Interviewer: The target is CRISPR-associated endoribonuclease Cas2: MKNMRCIYVVYDIQDDGLRSNLANILLFYGLHRVQYSVFNGLISMEDKYNLLREINSLSIGKEDKIHIFDLCKNCMSNAIMIGKIDEGKEHIIF

The starting nanobody, numbered sequentially, is: EVQLVESGGGLVQPGGSLRLSCAASGFTFSIYAMAWFRQAPGKEREFVAESDSDGIIEYGASVVGRFTMSRDDSKNTVYLQMNSLRAEDTAVYYCAAVHLPLIGGKLLYWGQGTLVTVSS

This is the structural model for those sequences.
């Protein structure tokens, strides 16, 4: 419960199977899809490291990219979001 | 090649103190977040402490006020000073290194662990 982290994961994965697998992993850890290849949510410090371990074990291709942002609370409060925002319980809306 | 080597574990009595070290090599230490986790038998790894690359430190609720993490970028080393030790602190303590903006490499490395036993 304590030590919650605001995580964004942004990826570009060419293989459909691997891309779906990554998305399912992100959903399992409680992140929500906010764009086609962008997930965001609050997770515990333990779950952050478990997520990182699972991503580390993926065999991504030469052209594949995964970027993970661990954002401070103040950084997220200053985020600007334009467009329709899902008012889900685990999304950060600013 | 990336290596994280923990040391300083051992047997200590309740109420005692112990200092762990994690020496790092094979990467640019100053840009990595460094962390301590622990794992007691039959349990999942538990977060102990994390220092980001700017030196901002977070502690797990079970250790806050008793454990102090520090990092020395000149020696590529992080430390965990453990005070007021309790039997429930008995675990293998693991060092981890993380660099989240990753292209092409590994984003998480673990050490092999050092055993801490708190017992009368």

Designer: Every structure and binding outcome here is predicted, not measured.

Interviewer: What happens with E to L at position 50 in CDR2 and L to V at 102 in CDR3?

Designer: Predicted affinity decreases, and no reliable pose emerges. Binder E50 forms a salt bridge with target K48 and a hydrogen bond to Y49. Leucine can make neither, a plausible cause, since binder L102 only grazes the target.

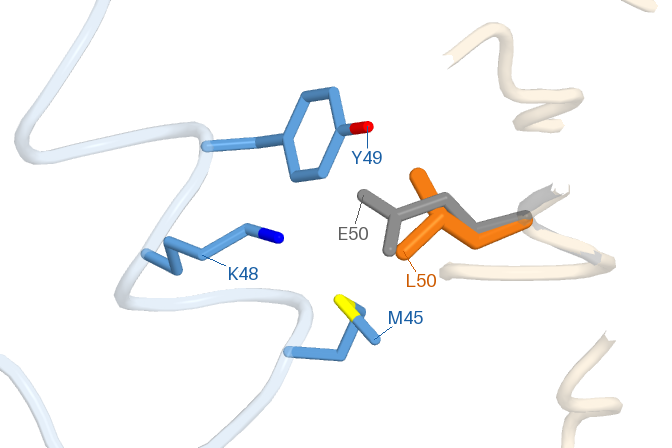
E to L at 50, overlaid on the earlier pose near M45, K48 and Y49, with old side chains gray, new orange and target blue. Here and below, any dashes link polar atoms that lie close in one sampled model; the text follows the consensus of the predictions, so the two can differ.

Interviewer: In CDR3, L to I at 107 and L to V at 108?

Designer: The calculation has no preference, so the baseline stays. Binder I107 adds packing against target L52 and N56, while the shorter V108 loses Y49, R53 and a backbone hydrogen bond to N56. These may cancel.

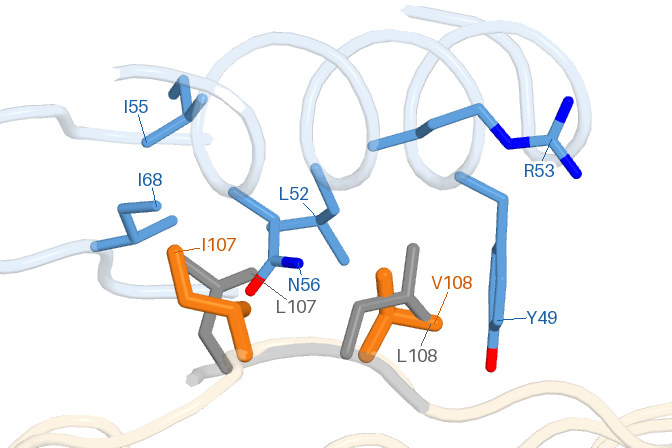
L to I at 107 and L to V at 108, near target Y49, L52 and N56.

Interviewer: P to I at 101 and I to E at 103, also in CDR3?

Designer: This variant scores above the baseline and replaces it. Both old residues hardly reach the target. Now binder I101 packs against target H67, while E103 hydrogen-bonds to H67 and rests against K65. Binder L100 and L102 gain backbone hydrogen bonds with target I68 and I66, so removing proline may help the loop pair with that strand.

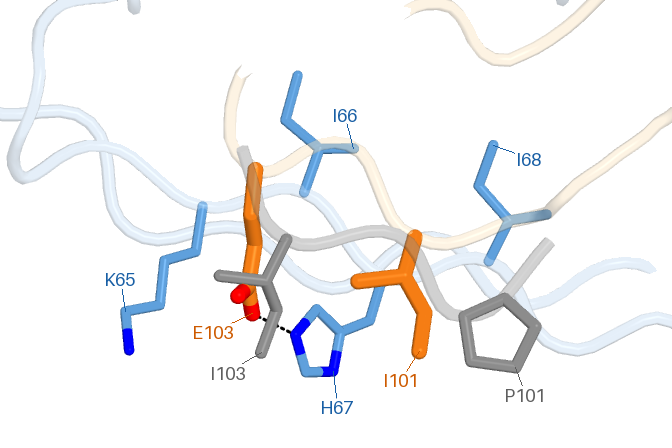
P to I at 101 and I to E at 103, beside target K65 through I68.

Interviewer: E to K at 58 and Y to H at 59 in CDR2, with I to L at 101 and E to S at 103?

Designer: The calculation strongly disfavors them and finds no dependable pose. Binder E58 pairs with target R5, which lysine would repel, and serine may be too short for H67. The four effects can't be separated.

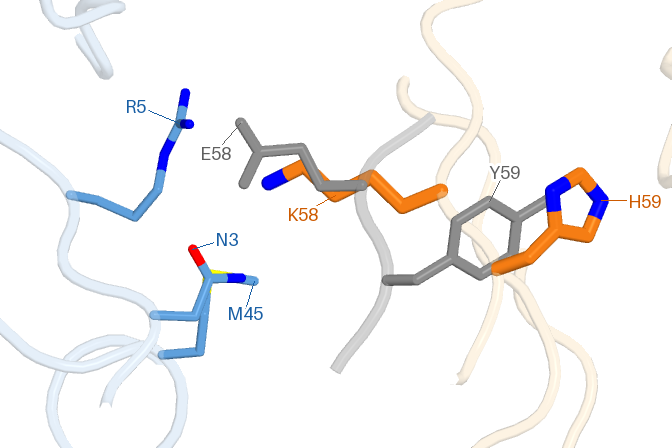
E to K at 58 and Y to H at 59, near target N3 and R5.

Interviewer: E to I at 50, Y to D at 59, I to N at 101 and L to V at 102?

Designer: Predicted affinity falls sharply, leaving the pose uncertain. The salt bridge to target K48 is again impossible, and polar asparagine may replace isoleucine poorly against target H67.

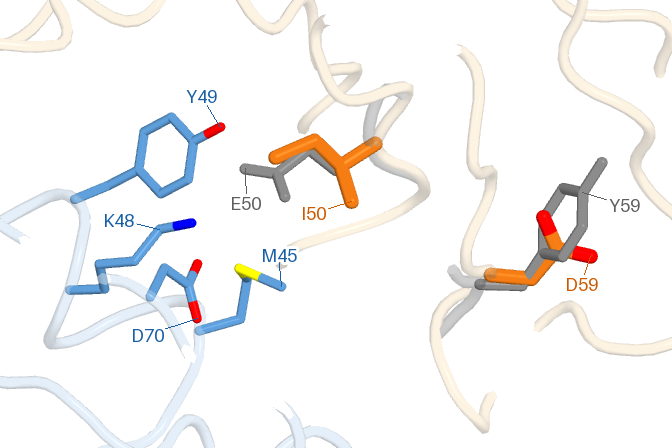
E to I at 50 and Y to D at 59, overlaid on the earlier pose near target K48 and Y49.

Interviewer: A to I at 35 in CDR1, plus V to N at 98, L to V at 107 and L to E at 108 in CDR3?

Designer: That scores far below the baseline, without a settled pose. The original residues cover target Y49, L52 and I55, a hydrophobic helix face where burying asparagine or glutamate is probably costly.

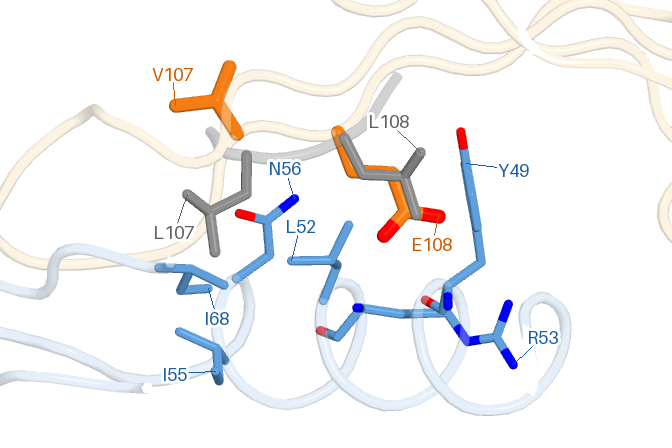
L to V at 107 and L to E at 108, overlaid on the earlier pose near target Y49, L52 and I55.

Interviewer: Y to V at 59 and L to M at 107?

Designer: Predicted affinity increases greatly, and both carry forward. Binder M107 keeps leucine's contacts with target L52, I55 and N56 and also reaches I66 and I68, perhaps because it is longer and more flexible. Binder V59 retains the backbone hydrogen bond to target N3, and A61 adds another. Either mutation could be responsible.

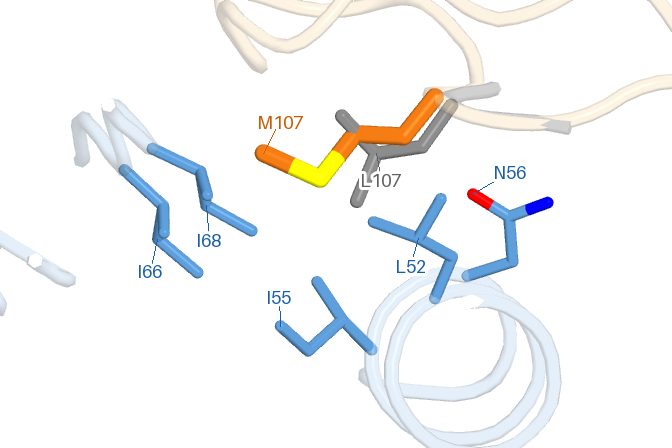
L to M at 107, among target L52, I55, I66 and I68.

Interviewer: A to T at 96 and K to P at 106, both in CDR3?

Designer: The variant scores level with the baseline, which stays. Binder T96 packs more closely against target Y49, and P106 extends lysine's N56 contact to L52 and I55. Possibly offsetting that, binder M107 loses L52 and I66, and E103 loses its hydrogen bond.

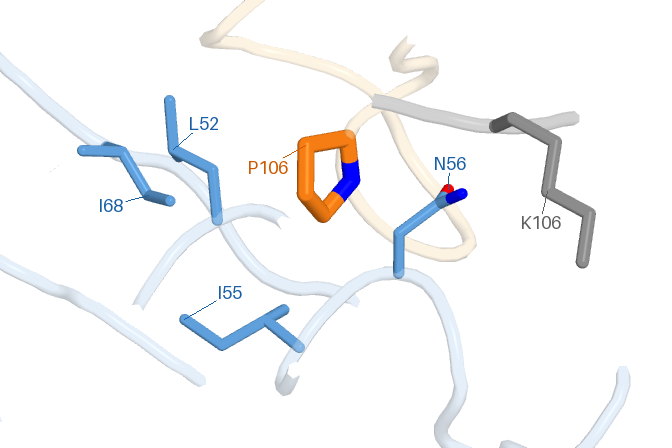
K to P at 106 near target L52, I55 and N56, with the old binder overlaid on the new pose.

Interviewer: K to P at 106 with L to I at 108?

Designer: This pair is heavily disfavored by the calculation, with no trustworthy pose. Binder L108 contacts target Y49, L52, R53 and N56. Proline and branched isoleucine could constrain this loop awkwardly, but the contacts don't establish why.

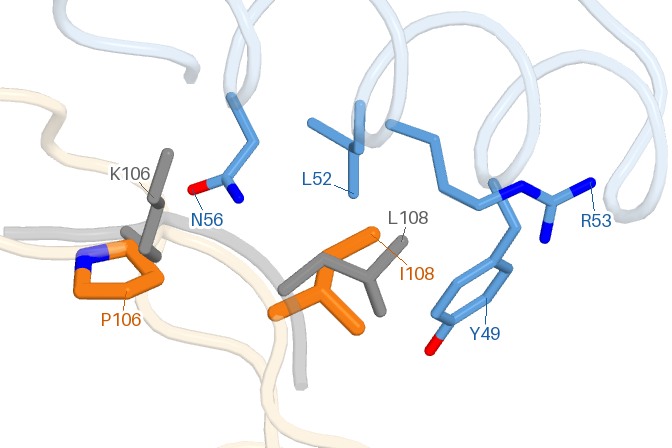
K to P at 106 and L to I at 108, near target Y49, L52 and N56.

Interviewer: L to F at 100 in CDR3 and E to P at 103?

Designer: Predicted affinity drops steeply. Binder F100 still touches target L52 and I68, but P103 makes no lasting contact, and the backbone bonds to I66 and I68 disappear. Either phenylalanine's bulk or proline's rigidity could disrupt the strand pairing.

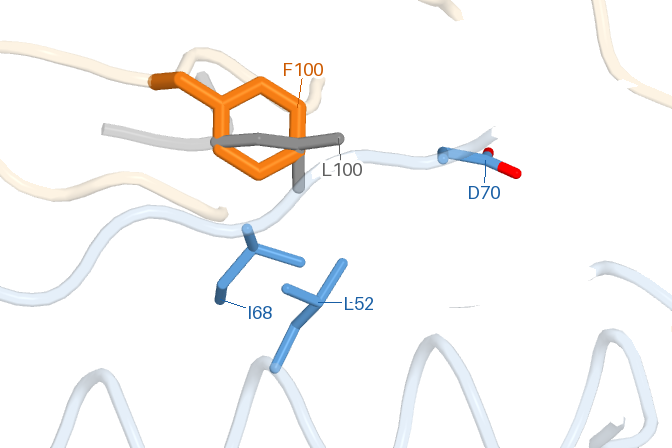
L to F at 100, beside target L52 and I68.

Interviewer: V to A at 98, L to R at 102, K to P at 106 and L to I at 108?

Designer: The calculation favors this variant, making it the baseline. Binder R102 keeps leucine's backbone bond to target I66 and adds hydrogen bonds to the backbone of I55, N56 and L58. Arginine suits the exposed carbonyls at a helix's end. Binder A98 gives up target L52, P106 only brushes N56, and I108 covers Y49, L52 and N56. Those last two mutations were disfavored on their own, so R102 or A98 apparently changes their context.

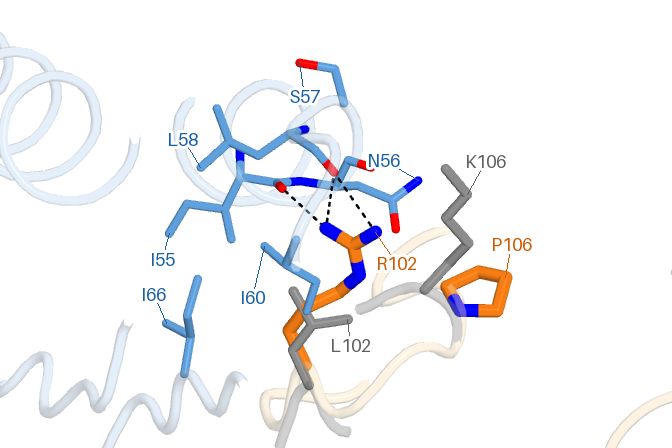
L to R at 102 and K to P at 106, near target I55, N56 and L58.

Interviewer: A to F at 35 and E to S at 103?

Designer: It lands far below the baseline, with no convincing pose. Binder A35 sits against target Y49, probably leaving little room for a ring, and serine gives up glutamate's reach toward K65 and H67.

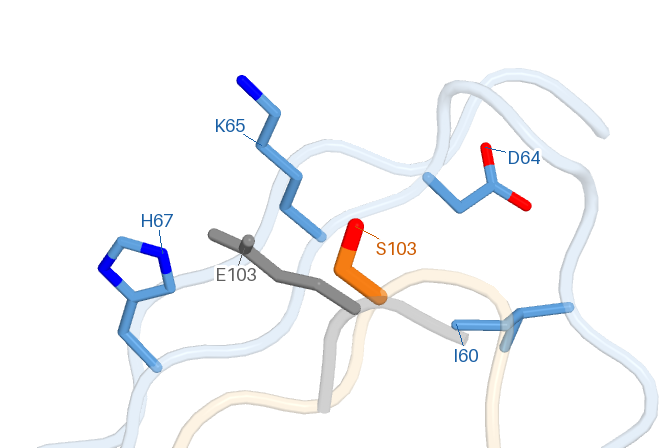
E to S at 103, near target K65 and H67.

Interviewer: R to Q at 102 and I to R at 108?

Designer: There is a large decrease in predicted affinity, and the pose is unresolved. Glutamine likely can't reproduce arginine's bonds to the target backbone, while binder R108 would put charge against hydrophobic L52.

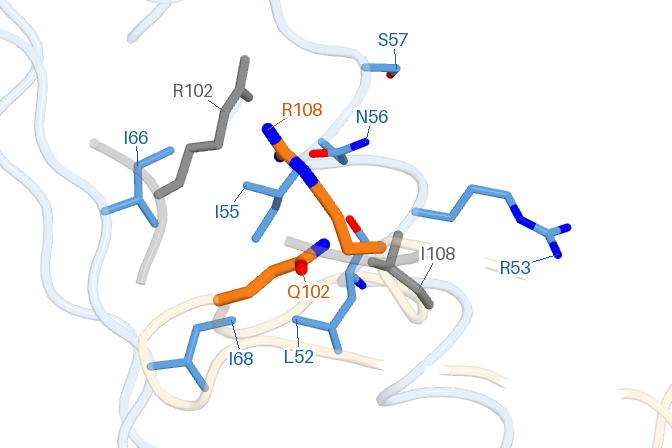
R to Q at 102 and I to R at 108, overlaid on the earlier pose near target L52, I55 and N56.

Interviewer: A to K at 35 and E to R at 50?

Designer: Both together score well below the baseline, with no credible pose. Binder R50 would face target K48 with a like charge, and K35 may crowd Y49.

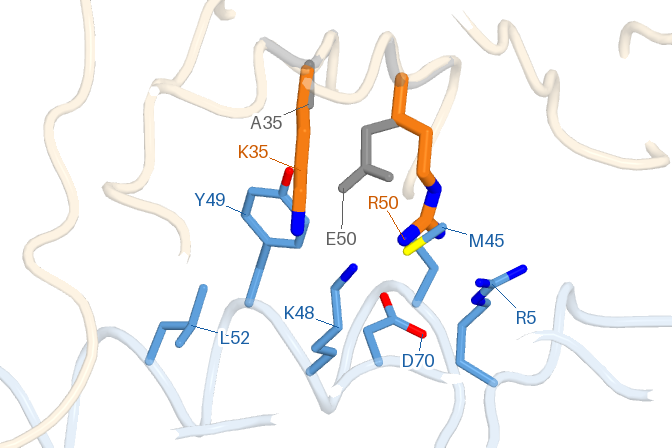
A to K at 35 and E to R at 50, overlaid on the earlier pose near target K48 and Y49.

Interviewer: A to T at 98 and E to Y at 103?

Designer: The calculation disfavors that. Binder T98 regains target L52, but Y103 loses K65 and H67 and only skims I60 and D64, which may outweigh the gain.

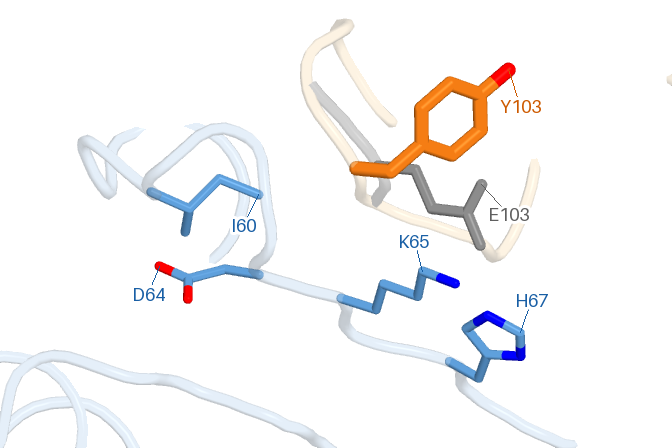
E to Y at 103, near target I60, D64, K65 and H67.

Interviewer: E to K at 103 and M to L at 107?

Designer: Predicted affinity decreases. Binder K103 loses the bond to target H67 and brings positive charge beside K65, while L107 no longer reaches I68. Either could matter.

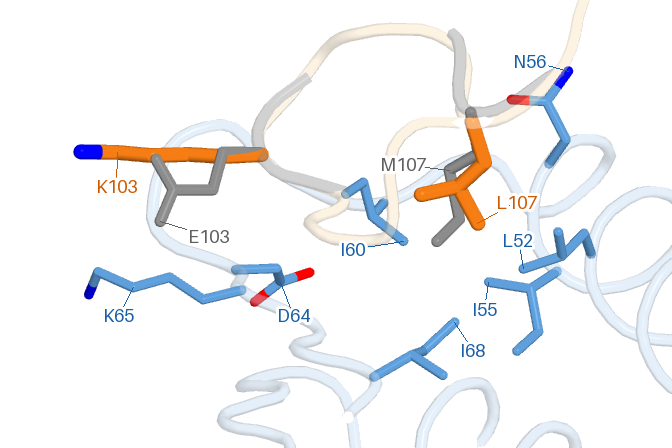
E to K at 103 and M to L at 107, near target K65 and I68.

Interviewer: Which design comes out best?

Designer: The baseline carrying V59, A98, I101, R102, E103, P106, M107 and I108. It scores far above the start, with a moderately confident predicted interface: EVQLVESGGGLVQPGGSLRLSCAASGFTFSIYAMAWFRQAPGKEREFVAESDSDGIIEVGASVVGRFTMSRDDSKNTVYLQMNSLRAEDTAVYYCAAAHLIREGGPMIYWGQGTLVTVSS

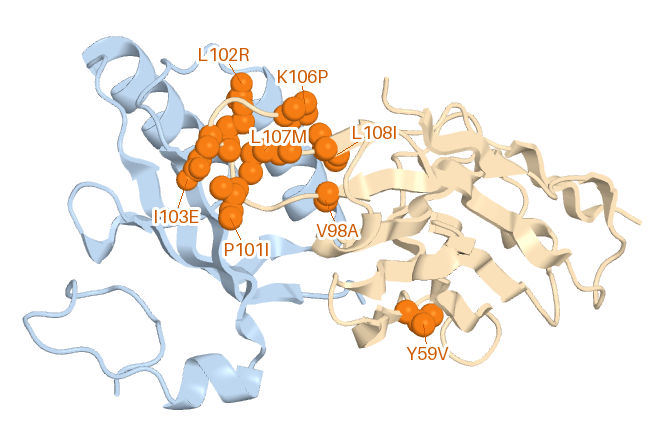
The final complex, target pale blue and binder pale orange, with changed side chains as orange spheres.

Interviewer: What does this target want from a binder?

Designer: The predictions favor nonpolar cover for target Y49, L52, I55 and I68: small residues at binder 35 and 98, leucine at 100, methionine at 107 and a hydrophobic residue at 108, alongside the unchanged framework F37, F47 and W110. They favor CDR3 backbone pairing with target I66 and I68, arginine at binder 102 for the helix's end, and glutamates at 50, 58 and 103 facing target K48, R5 and K65/H67.

They disfavor variants that replace those glutamates, enlarge binder 35 or put charge at 108. Since every variant combines mutations, these single-position preferences remain inferences.